# Fitting a minibinder to a Parcubacteria HrcA domain

How can a small helical protein hold a surface that mixes flexible, charged side chains with greasy ones? The site on this HrcA C-terminal domain-containing protein, from the Parcubacteria group, sets several arginines and glutamates around valine, proline and tryptophan. All structures and binding effects here are computed, and none are measured.

Target sequence: MLQERQKSILHAVIQEYIRTAHPVASKELARDSDWGLSPATIRSELLALDEEGFLEQPHTSAGRVPTDKGYRYFVDHLPADAGLTDSEEELLREAFAIHQADTFIRAFAQRVSKIAGAFVAAGMKREQALYKSGFAAILEEPEFADPERAREFGRLADVLDAEIHRVLPRNRAQGRTWIGAENPWREAQQYAITLVPWEHPRGFRGFISIVSPRRANYPKHQAIINLIRTTYDA

Starting minibinder: QRYVSDKLFEKLYKKIKEDKEFYKEVKEYLEELVAAGKDEEEIESLLHELKIALSMNSIFPGMKGDEVEDVAKLLYKRYKKEVGL

Folding the sequences together gives this model.
């Protein structure tokens, strides 16, 4: 169980790293917070979080970055109503008023991709065709400075295209976010994937997946899951 | 390689059975796995699908894919024993 101060520090590290893609140092946290803690005290707390497996150094003398465990803790302790503005929520809900399935899927995928800043693949259950959006946006992320990452993402996209229709839950499972090693696909180990089944008021059913580097906008992912759940009328 | 202890597996198995709708879904996969007989490709595909179905459930937050795969295999092994195989 983390102490309240450790929770606050962990949250700040994760939020800063998501924003900047730069490992977070104790001096930076001391300067930018109002905790009233010295850099030495913050450094001690970062070491404790590292020892408990929530943070790591990518190399000696680097600041700290979240582990998969760190991200999981962050996601599981998000406020229930965080992530979407009123206008973003309305934009997503308005898509469900679109009666034509293909038009709905395109509009919904585009809106989710824009709001999450991420790659999206969406489709109808048991249909092979996928609507994809946000390919350019994901490739602009700092992680793709390494061309092997782009090749890996291409392989992941192929695996999802081949498998996603066959592996959706047979009942009304709630949406789910997989982080790094949690992913059931080997190709996804460097990614966060949110997969959400949906049912349109007109009765057609499908799914949407949101794919980002592990440094994802998790509040928006969780808010999108929650929004879709409210339309599912469970 | 084994990632899930017997103690953890029994805890998870109990939680799976307590959710009657989820257990019905899991049991459908297990029935198909038994029906696949010795078809190794079909068995592998069904185990992969079961792994994904398990990982979608809130019982398994934060578990690694290898751990969930291990649970899927242990469920299949347990079910074969239960039906006399």
């Amino acid at each position: 169980m983390l102490q309240e101060r450790q929770k606050s520090i962990l949250h700040a590290v994760i939020q800063e790293y998501i924003r900047t893609a730069h490992p977070v140092a104790s001096k930076e946290l001391a300067r930018d917070s109002d905790w009233g803690l010295s850099p030495a005290t913050i450094r001690s707390e970062l070491l404790a979080l590292d020892e408990e497996g929530f943070l790591e150094q990518p190399h000696t003398s680097a600041g700290r970055v979240p582990t998969d465990k760190g991200y999981r803790y962050f996601v599981d302790h998000l406020p229930a109503d965080a992530g979407l503005t009123d206008s973003e929520e309305e934009l997503l809900r308005e898509a469900f008023a679109i009666h034509q399935a293909d038009t709905f899927i395109r509009a919904f995928a585009q809106r989710v991709s824009k709001i999450a800043g991420a790659f999206v693949a969406a489709g109808m259950k048991r249909e092979q065709a996928l609507y994809k959006s946000g390919f350019a946006a994901i490739l602009e992320e700092p992680e793709f400075a390494d061309p092997e990452r782009a090749r890996e993402f291409g392989r992941l996209a192929d695996v999802l295209d081949a498998e996603i229709h066959r592996v959706l839950p047979r009942n009304r499972a709630q949406g789910r976010t997989w982080i790094g090693a949690e992913n059931p696909w080997r190709e996804a180990q460097q990614y966060a994937i949110t997969l959400v089944p949906w049912e349109h008021p007109r009765g057609f059913r499908g799914f949407i997946s949101i794919v980002s580097p592990r440094r994802a906008n998790y509040p928006k992912h969780q808010a999108i899951i929650n929004l879709i759940r409210t339309t599912y009328d469970a | 390689q084994r990632y899930v202890s017997d103690k953890l597996f029994e805890k998870l198995y109990k939680k799976i059975k307590e959710d009657k709708e989820f257990y019905k879904e899991v049991k459908e996969y297990l029935e198909e796995l038994v029906a696949a007989g010795k078809d190794e490709e079909e068995i592998e595909s069904l185990l992969h699908e079961l792994k994904i179905a398990l990982s979608m459930n809130s019982i398994f937050p934060g578990m690694k894919g290898d751990e969930v795969e291990d649970v899927a295999k242990l469920l299949y092994k347990r079910y074969k024993k239960e039906v006399g195989l």

Arg72 and residues numbered 163 or higher belong to the target. All other residues named, and all replacements, are the binder's.

## Helix 2 and the core of helix 3

Glu28 forms a salt bridge with the target's Arg170, and Tyr29 rests against the same arginine. Is predicted binding after E28Q and Y29P up, down or flat? Down, and no reliable pose emerges. Glutamine gives up the charge, while proline lacks the backbone NH a helix needs, so either could be responsible.

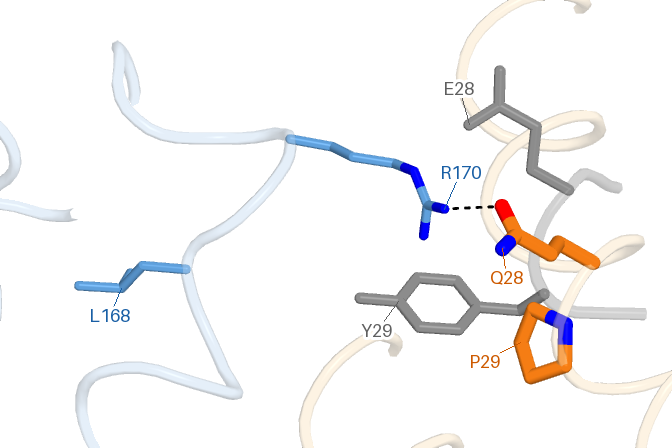
E28Q and Y29P near Leu168 and Arg170, with old side chains gray, new ones orange and target residues blue. Dashes in these pictures mark polar contacts in a single prediction; the discussion ignores those that don't recur across predictions.

Lys51 lies against Pro184 and hydrogen-bonds to its backbone, while Asn57 grazes Arg176. Briefly, what do K51L and N57W do to predicted binding? They impair it severely, leaving the placement uncertain. Leucine cannot donate that hydrogen bond, and tryptophan may crowd the loop.

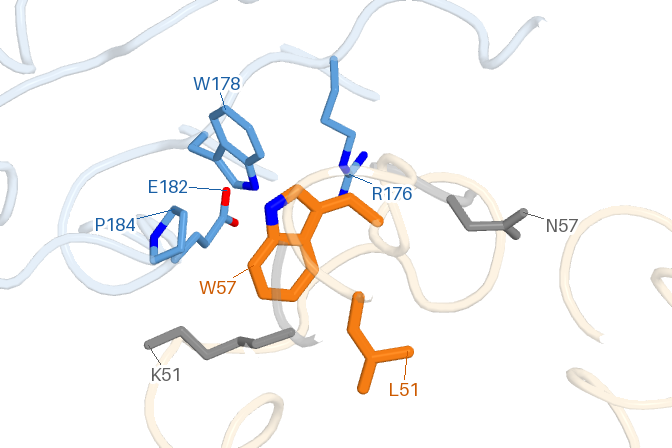
K51L and N57W laid onto the earlier pose, with Arg176, Trp178, Glu182 and Pro184.

Glu49 pairs with Arg166 and touches Val167, and Phe60's backbone bonds to Arg176. Do E49Q and F60I improve modelled binding? No, they make it worse. With no dependable pose, the lost charge opposite Arg166 is only a suspect.

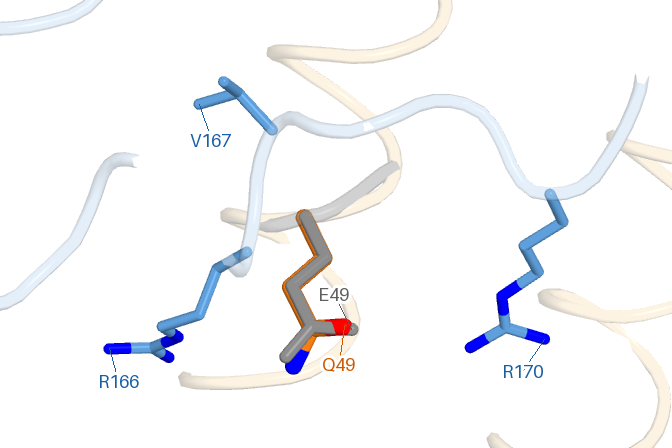
E49Q beside Arg166, Val167 and Arg170.

Would E28I and F60K, at the same Arg170 salt bridge and Arg176 backbone contact, give the target a stronger predicted partner than the running best? No, a far weaker one, with no settled pose. Removing an acid and adding a base plausibly suits this arginine-rich surface poorly.

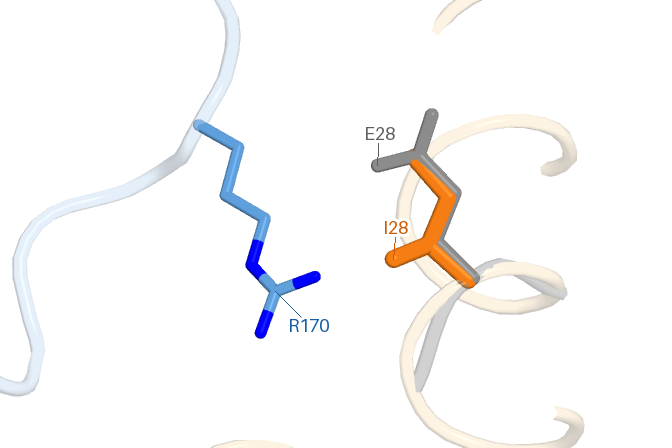
E28I laid onto the earlier pose, facing Arg170.

Glu25 touches Arg170 and bonds to its backbone, while Glu49 pairs with Arg166. In predicted binding, is the E25I and E49D candidate an improvement or a regression? An improvement, and it becomes the running best. Ile25 packs against Asn171, and the shorter Asp49 keeps the salt bridge while touching Arg166 and Val167. Glu21 gains a bridge to Arg172 as Glu28 loses its own to Arg170. The fit may be closer, though neither replacement can claim sole credit.

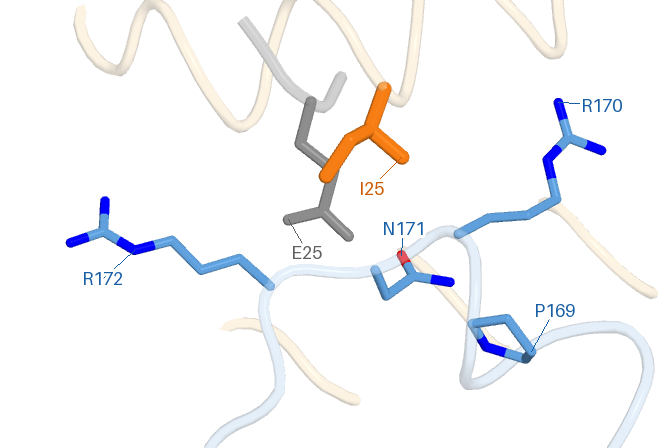
E25I alongside Pro169, Arg170, Asn171 and Arg172.

Tyr29 leans on Arg170, and Ile52 nestles among Val167, Pro184 and Trp185. Where does predicted binding go with Y29F and I52L? It stays about flat, so neither is kept. Phe29 still covers Arg170, and Leu52 keeps those neighbors and adds Arg166. Similar size and greasiness probably preserve the fit, although Ser55 loses a hydrogen bond to Trp178.

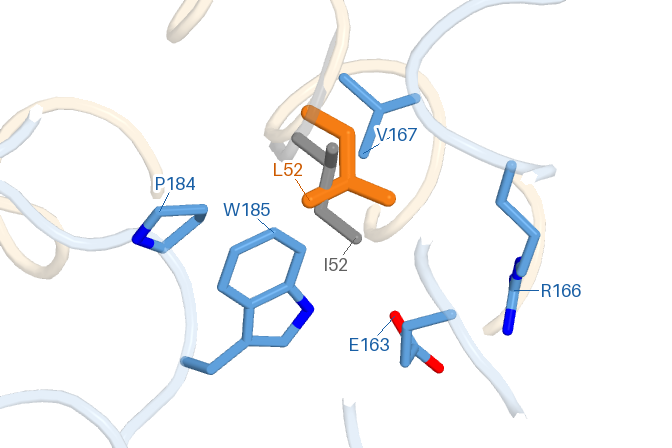
I52L among Glu163, Arg166, Val167, Pro184 and Trp185.

## The polar positions of helix 3 and the adjoining loop

His48 hydrogen-bonds to Glu163, and Pro61 only brushes Arg176. What is the modelled effect of H48Q and P61V on binding? They improve it, and both join Ile25 and Asp49 in the running best. Gln48 bonds to both Glu163 and the backbone of Pro184, as an amide with two donor hydrogens can. Val61 reaches the target's Arg72, so either gain could matter.

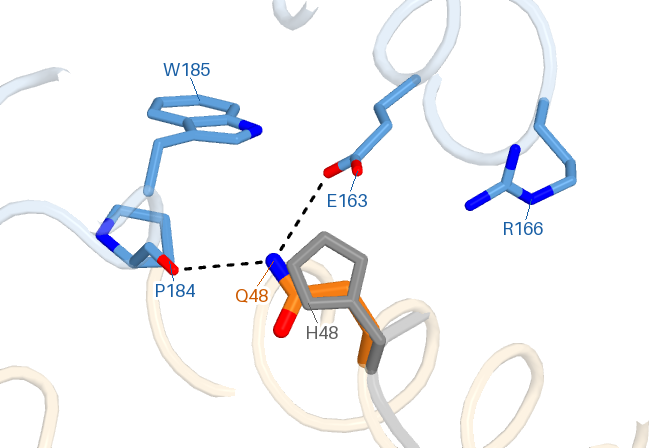
H48Q with Glu163, Arg166, Pro184 and Trp185.

Ile25 sits against Asn171, and Gln48 links Glu163 to Pro184. Does restoring the original residues, through I25E and Q48H, improve predicted binding? No, it weakens it. Glu25 hardly meets Pro169 and Arg170, His48 holds only Glu163, and Tyr29 loses a hydrogen bond it has acquired to Asn171. This suggests that at least one of Ile25 and Gln48 contributes, and both stay.

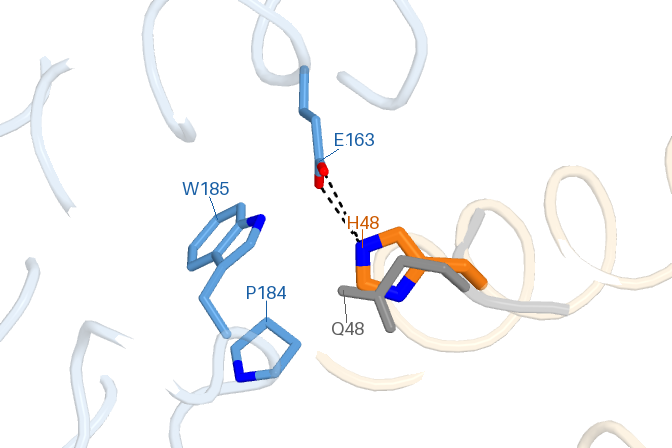
Q48H near Glu163, Pro184 and Trp185.

Glu32 pairs with Arg170. Ser55 fits against Trp178 and Pro184, bonding to Trp178 through its hydroxyl and to Arg176 and Trp178 through its backbone. Are E32R and S55D expected to make a stronger partner? No, a much weaker one, whose position cannot be trusted. Arg32 would face a like charge, and Asp55 would push a charge into a snug, largely nonpolar spot.

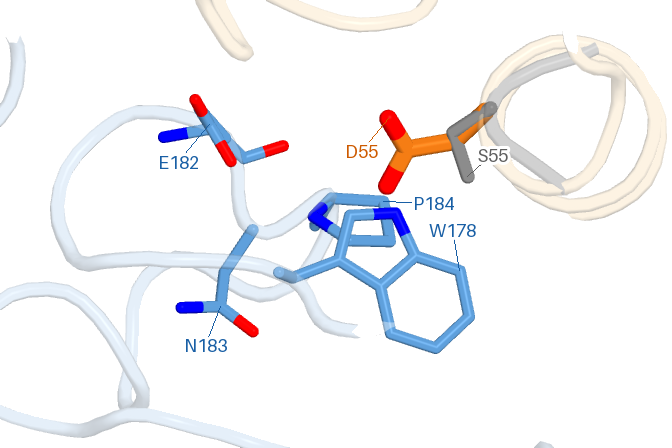
S55D laid onto the earlier pose, with Trp178, Glu182, Asn183 and Pro184.

Asp49 engages Arg166 and Val167, while Met63 skims Glu182. Do D49G and M63D mark an advance or a regression in computed binding? A large regression, without a convincing pose. Glycine removes the salt bridge and may loosen the helix, and Asp63 could repel Glu182.

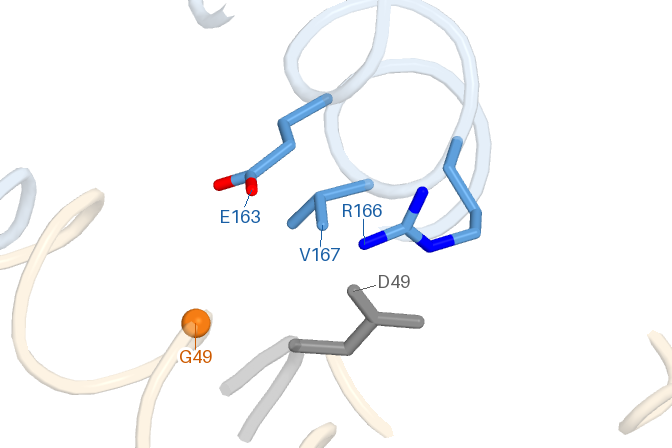
D49G laid onto the earlier pose, opposite Glu163, Arg166 and Val167.

Asn57 is just within reach of Arg176, as Lys64 is of Ala181 and Glu182. After N57A and K64S, is predicted binding up, down or flat? Down. Ala57 makes no lasting contact, while Ser64 settles against Ala181. These small changes do not explain the loss.

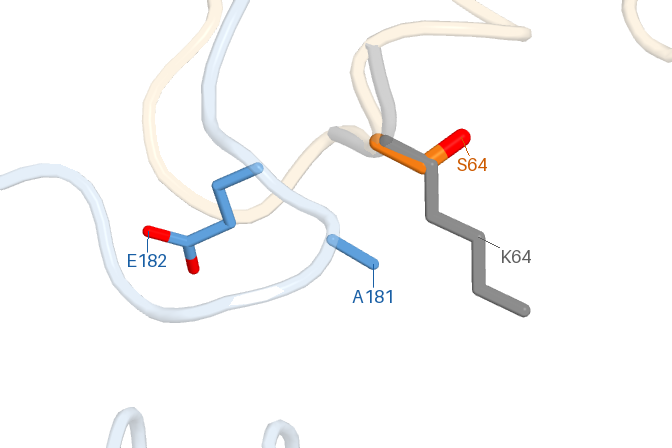
K64S beside Ala181 and Glu182.

Gln48 bonds to Glu163 and Pro184, and Ser55 fits against Trp178 and Pro184. In brief, how do Q48K and S55N affect predicted binding? They impair it sharply. Lys48 forms a salt bridge with Glu163, but drops the Pro184 bond and sits close to the positive Arg166. Asn55 keeps the backbone bonds yet loses the side-chain bond to Trp178 and the contact with Pro184. Repulsion and poorer fit may together outweigh the new bridge.

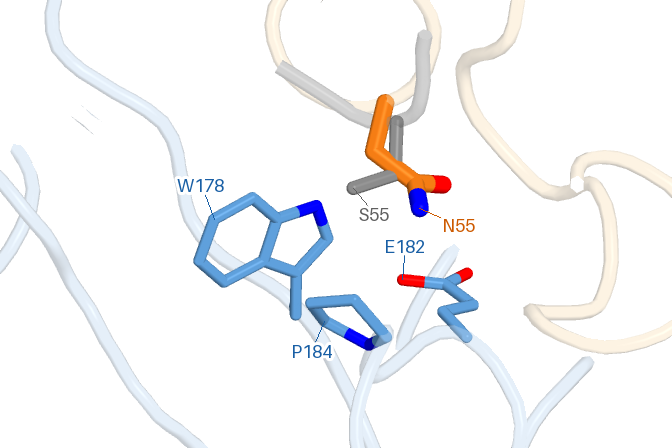
S55N next to Trp178, Glu182 and Pro184.

## Across the arginines, the hydrophobic patch and the loop

Glu32 bridges to Arg170, and Asn57 lightly touches Arg176. Do E32D and N57Y improve computed binding? No, they make it far worse. Asp32 retains the bridge, and Tyr57 merely grazes Arg172, so the contacts offer little explanation. Both candidates with an aromatic at 57 fare badly, hinting that bulk is unwelcome there.

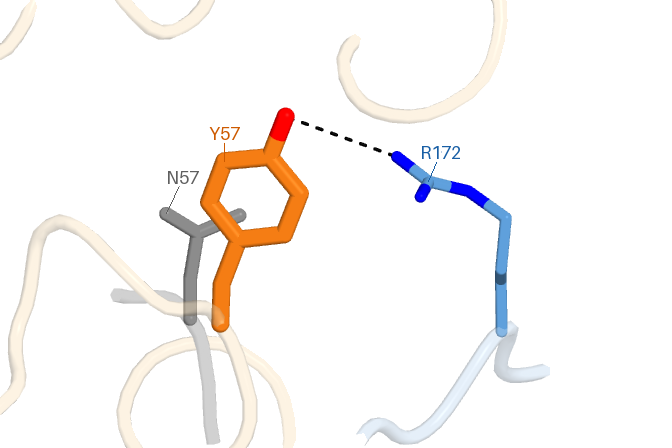
N57Y near Arg172.

Ile52 now touches Glu163, Val167, Pro184 and Trp185, while Gly62 passes close to Arg72 and Glu182. Would I52V and G62D give the target a stronger predicted partner? No, a far weaker one, with no clear pose. Valine may underfill a space that both isoleucine and leucine occupy, and aspartate may strain a glycine turn or repel Glu182.

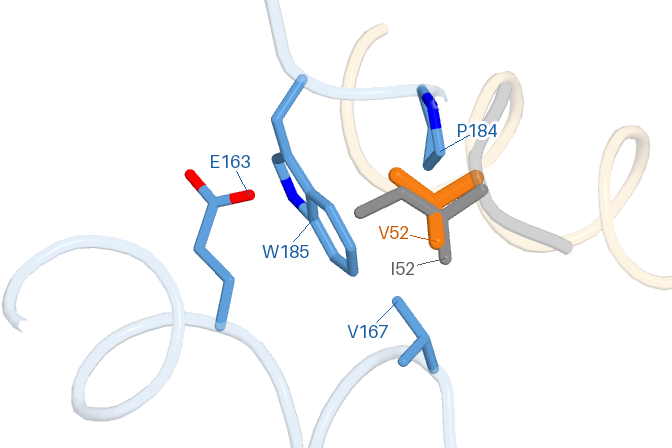
I52V among Glu163, Val167, Pro184 and Trp185.

Val61 rests on Arg72, and Gly65 makes a backbone-to-backbone hydrogen bond with Ala181. For predicted binding, is the V61P and G65S candidate an improvement or a regression? A steep regression. Pro61 leaves Arg72, and Ser55 slips off Pro184. Ser65 keeps the Ala181 bond and adds one to the backbone of Asn183, which apparently cannot offset the lost packing or a change in loop shape.

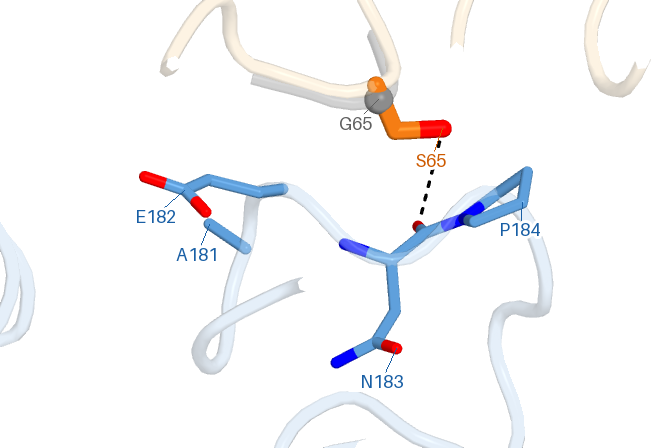
G65S with Ala181, Glu182, Asn183 and Pro184.

Tyr29 touches Arg170 and bonds to Asn171, while Asp49 pairs with Arg166. Which way does modelled binding move with Y29F and D49K? Far down, and the pose becomes unreliable. Lysine facing Arg166 is the likelier cause, since Phe29 appears in an earlier neutral candidate, although here it also forfeits the Asn171 bond.

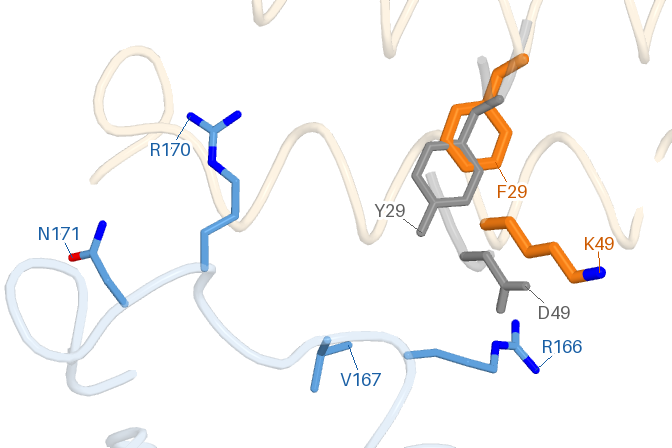
D49K and Y29F with Arg166, Val167, Arg170 and Asn171.

Ile25 lies against Asn171, and Phe60 now only skirts Arg176. What do I25Q and F60L do to expected binding? They impair it. Gln25 and Leu60 keep much the same contacts, leaving the cause open. A nonpolar residue may suit position 25 better, or Phe60 may support the binder's own loop.

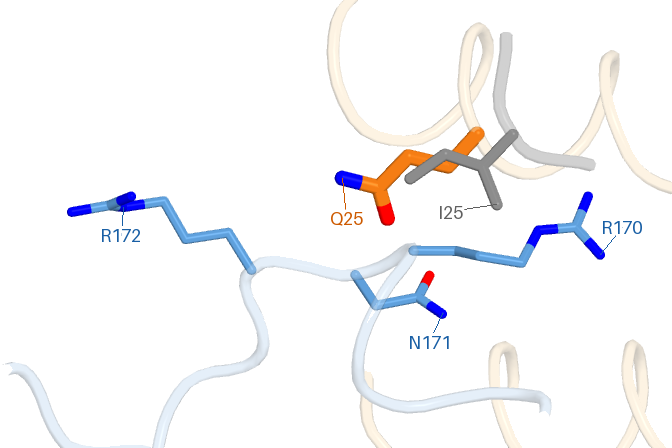
I25Q alongside Arg170, Asn171 and Arg172.

## What this target asks of a binder

The best design overall carries E25I, H48Q, E49D and P61V. It is predicted to bind far better than the starting design, with a confidently modelled interface.

Final minibinder: QRYVSDKLFEKLYKKIKEDKEFYKIVKEYLEELVAAGKDEEEIESLLQDLKIALSMNSIFVGMKGDEVEDVAKLLYKRYKKEVGL

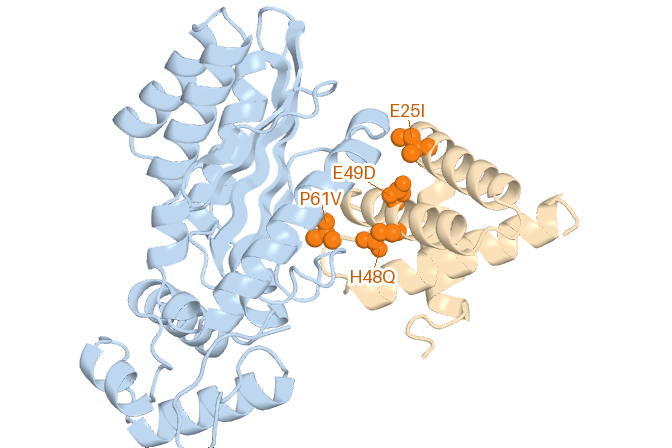
The final complex, with the target pale blue, the binder pale orange and side chains that differ from the start as orange spheres.

The predictions favor a hydrophobic center with a carefully matched polar rim. Position 52 suits isoleucine or leucine against Val167, Pro184 and Trp185, while a small serine at 55 and Met56 meet Trp178. Neutral Gln48 links Glu163 to the backbone of Pro184, which Lys51 also holds. Acids belong opposite the arginines: Asp49 at Arg166, and Glu28 and Glu32 at Arg170, both bridged in the final model. An aromatic at 29 covers Arg170, Ile25 packs against Asn171, Val61 reaches Arg72, and Gly65 pairs with the backbone of Ala181.

The models argue against positive charge at 32, 48 or 49, larger side chains at 55 or 57, a smaller one at 52, proline within helix 2, and replacing Phe60 or the glycines at 62 and 65. Because every candidate changes two residues, each of these preferences remains an inference.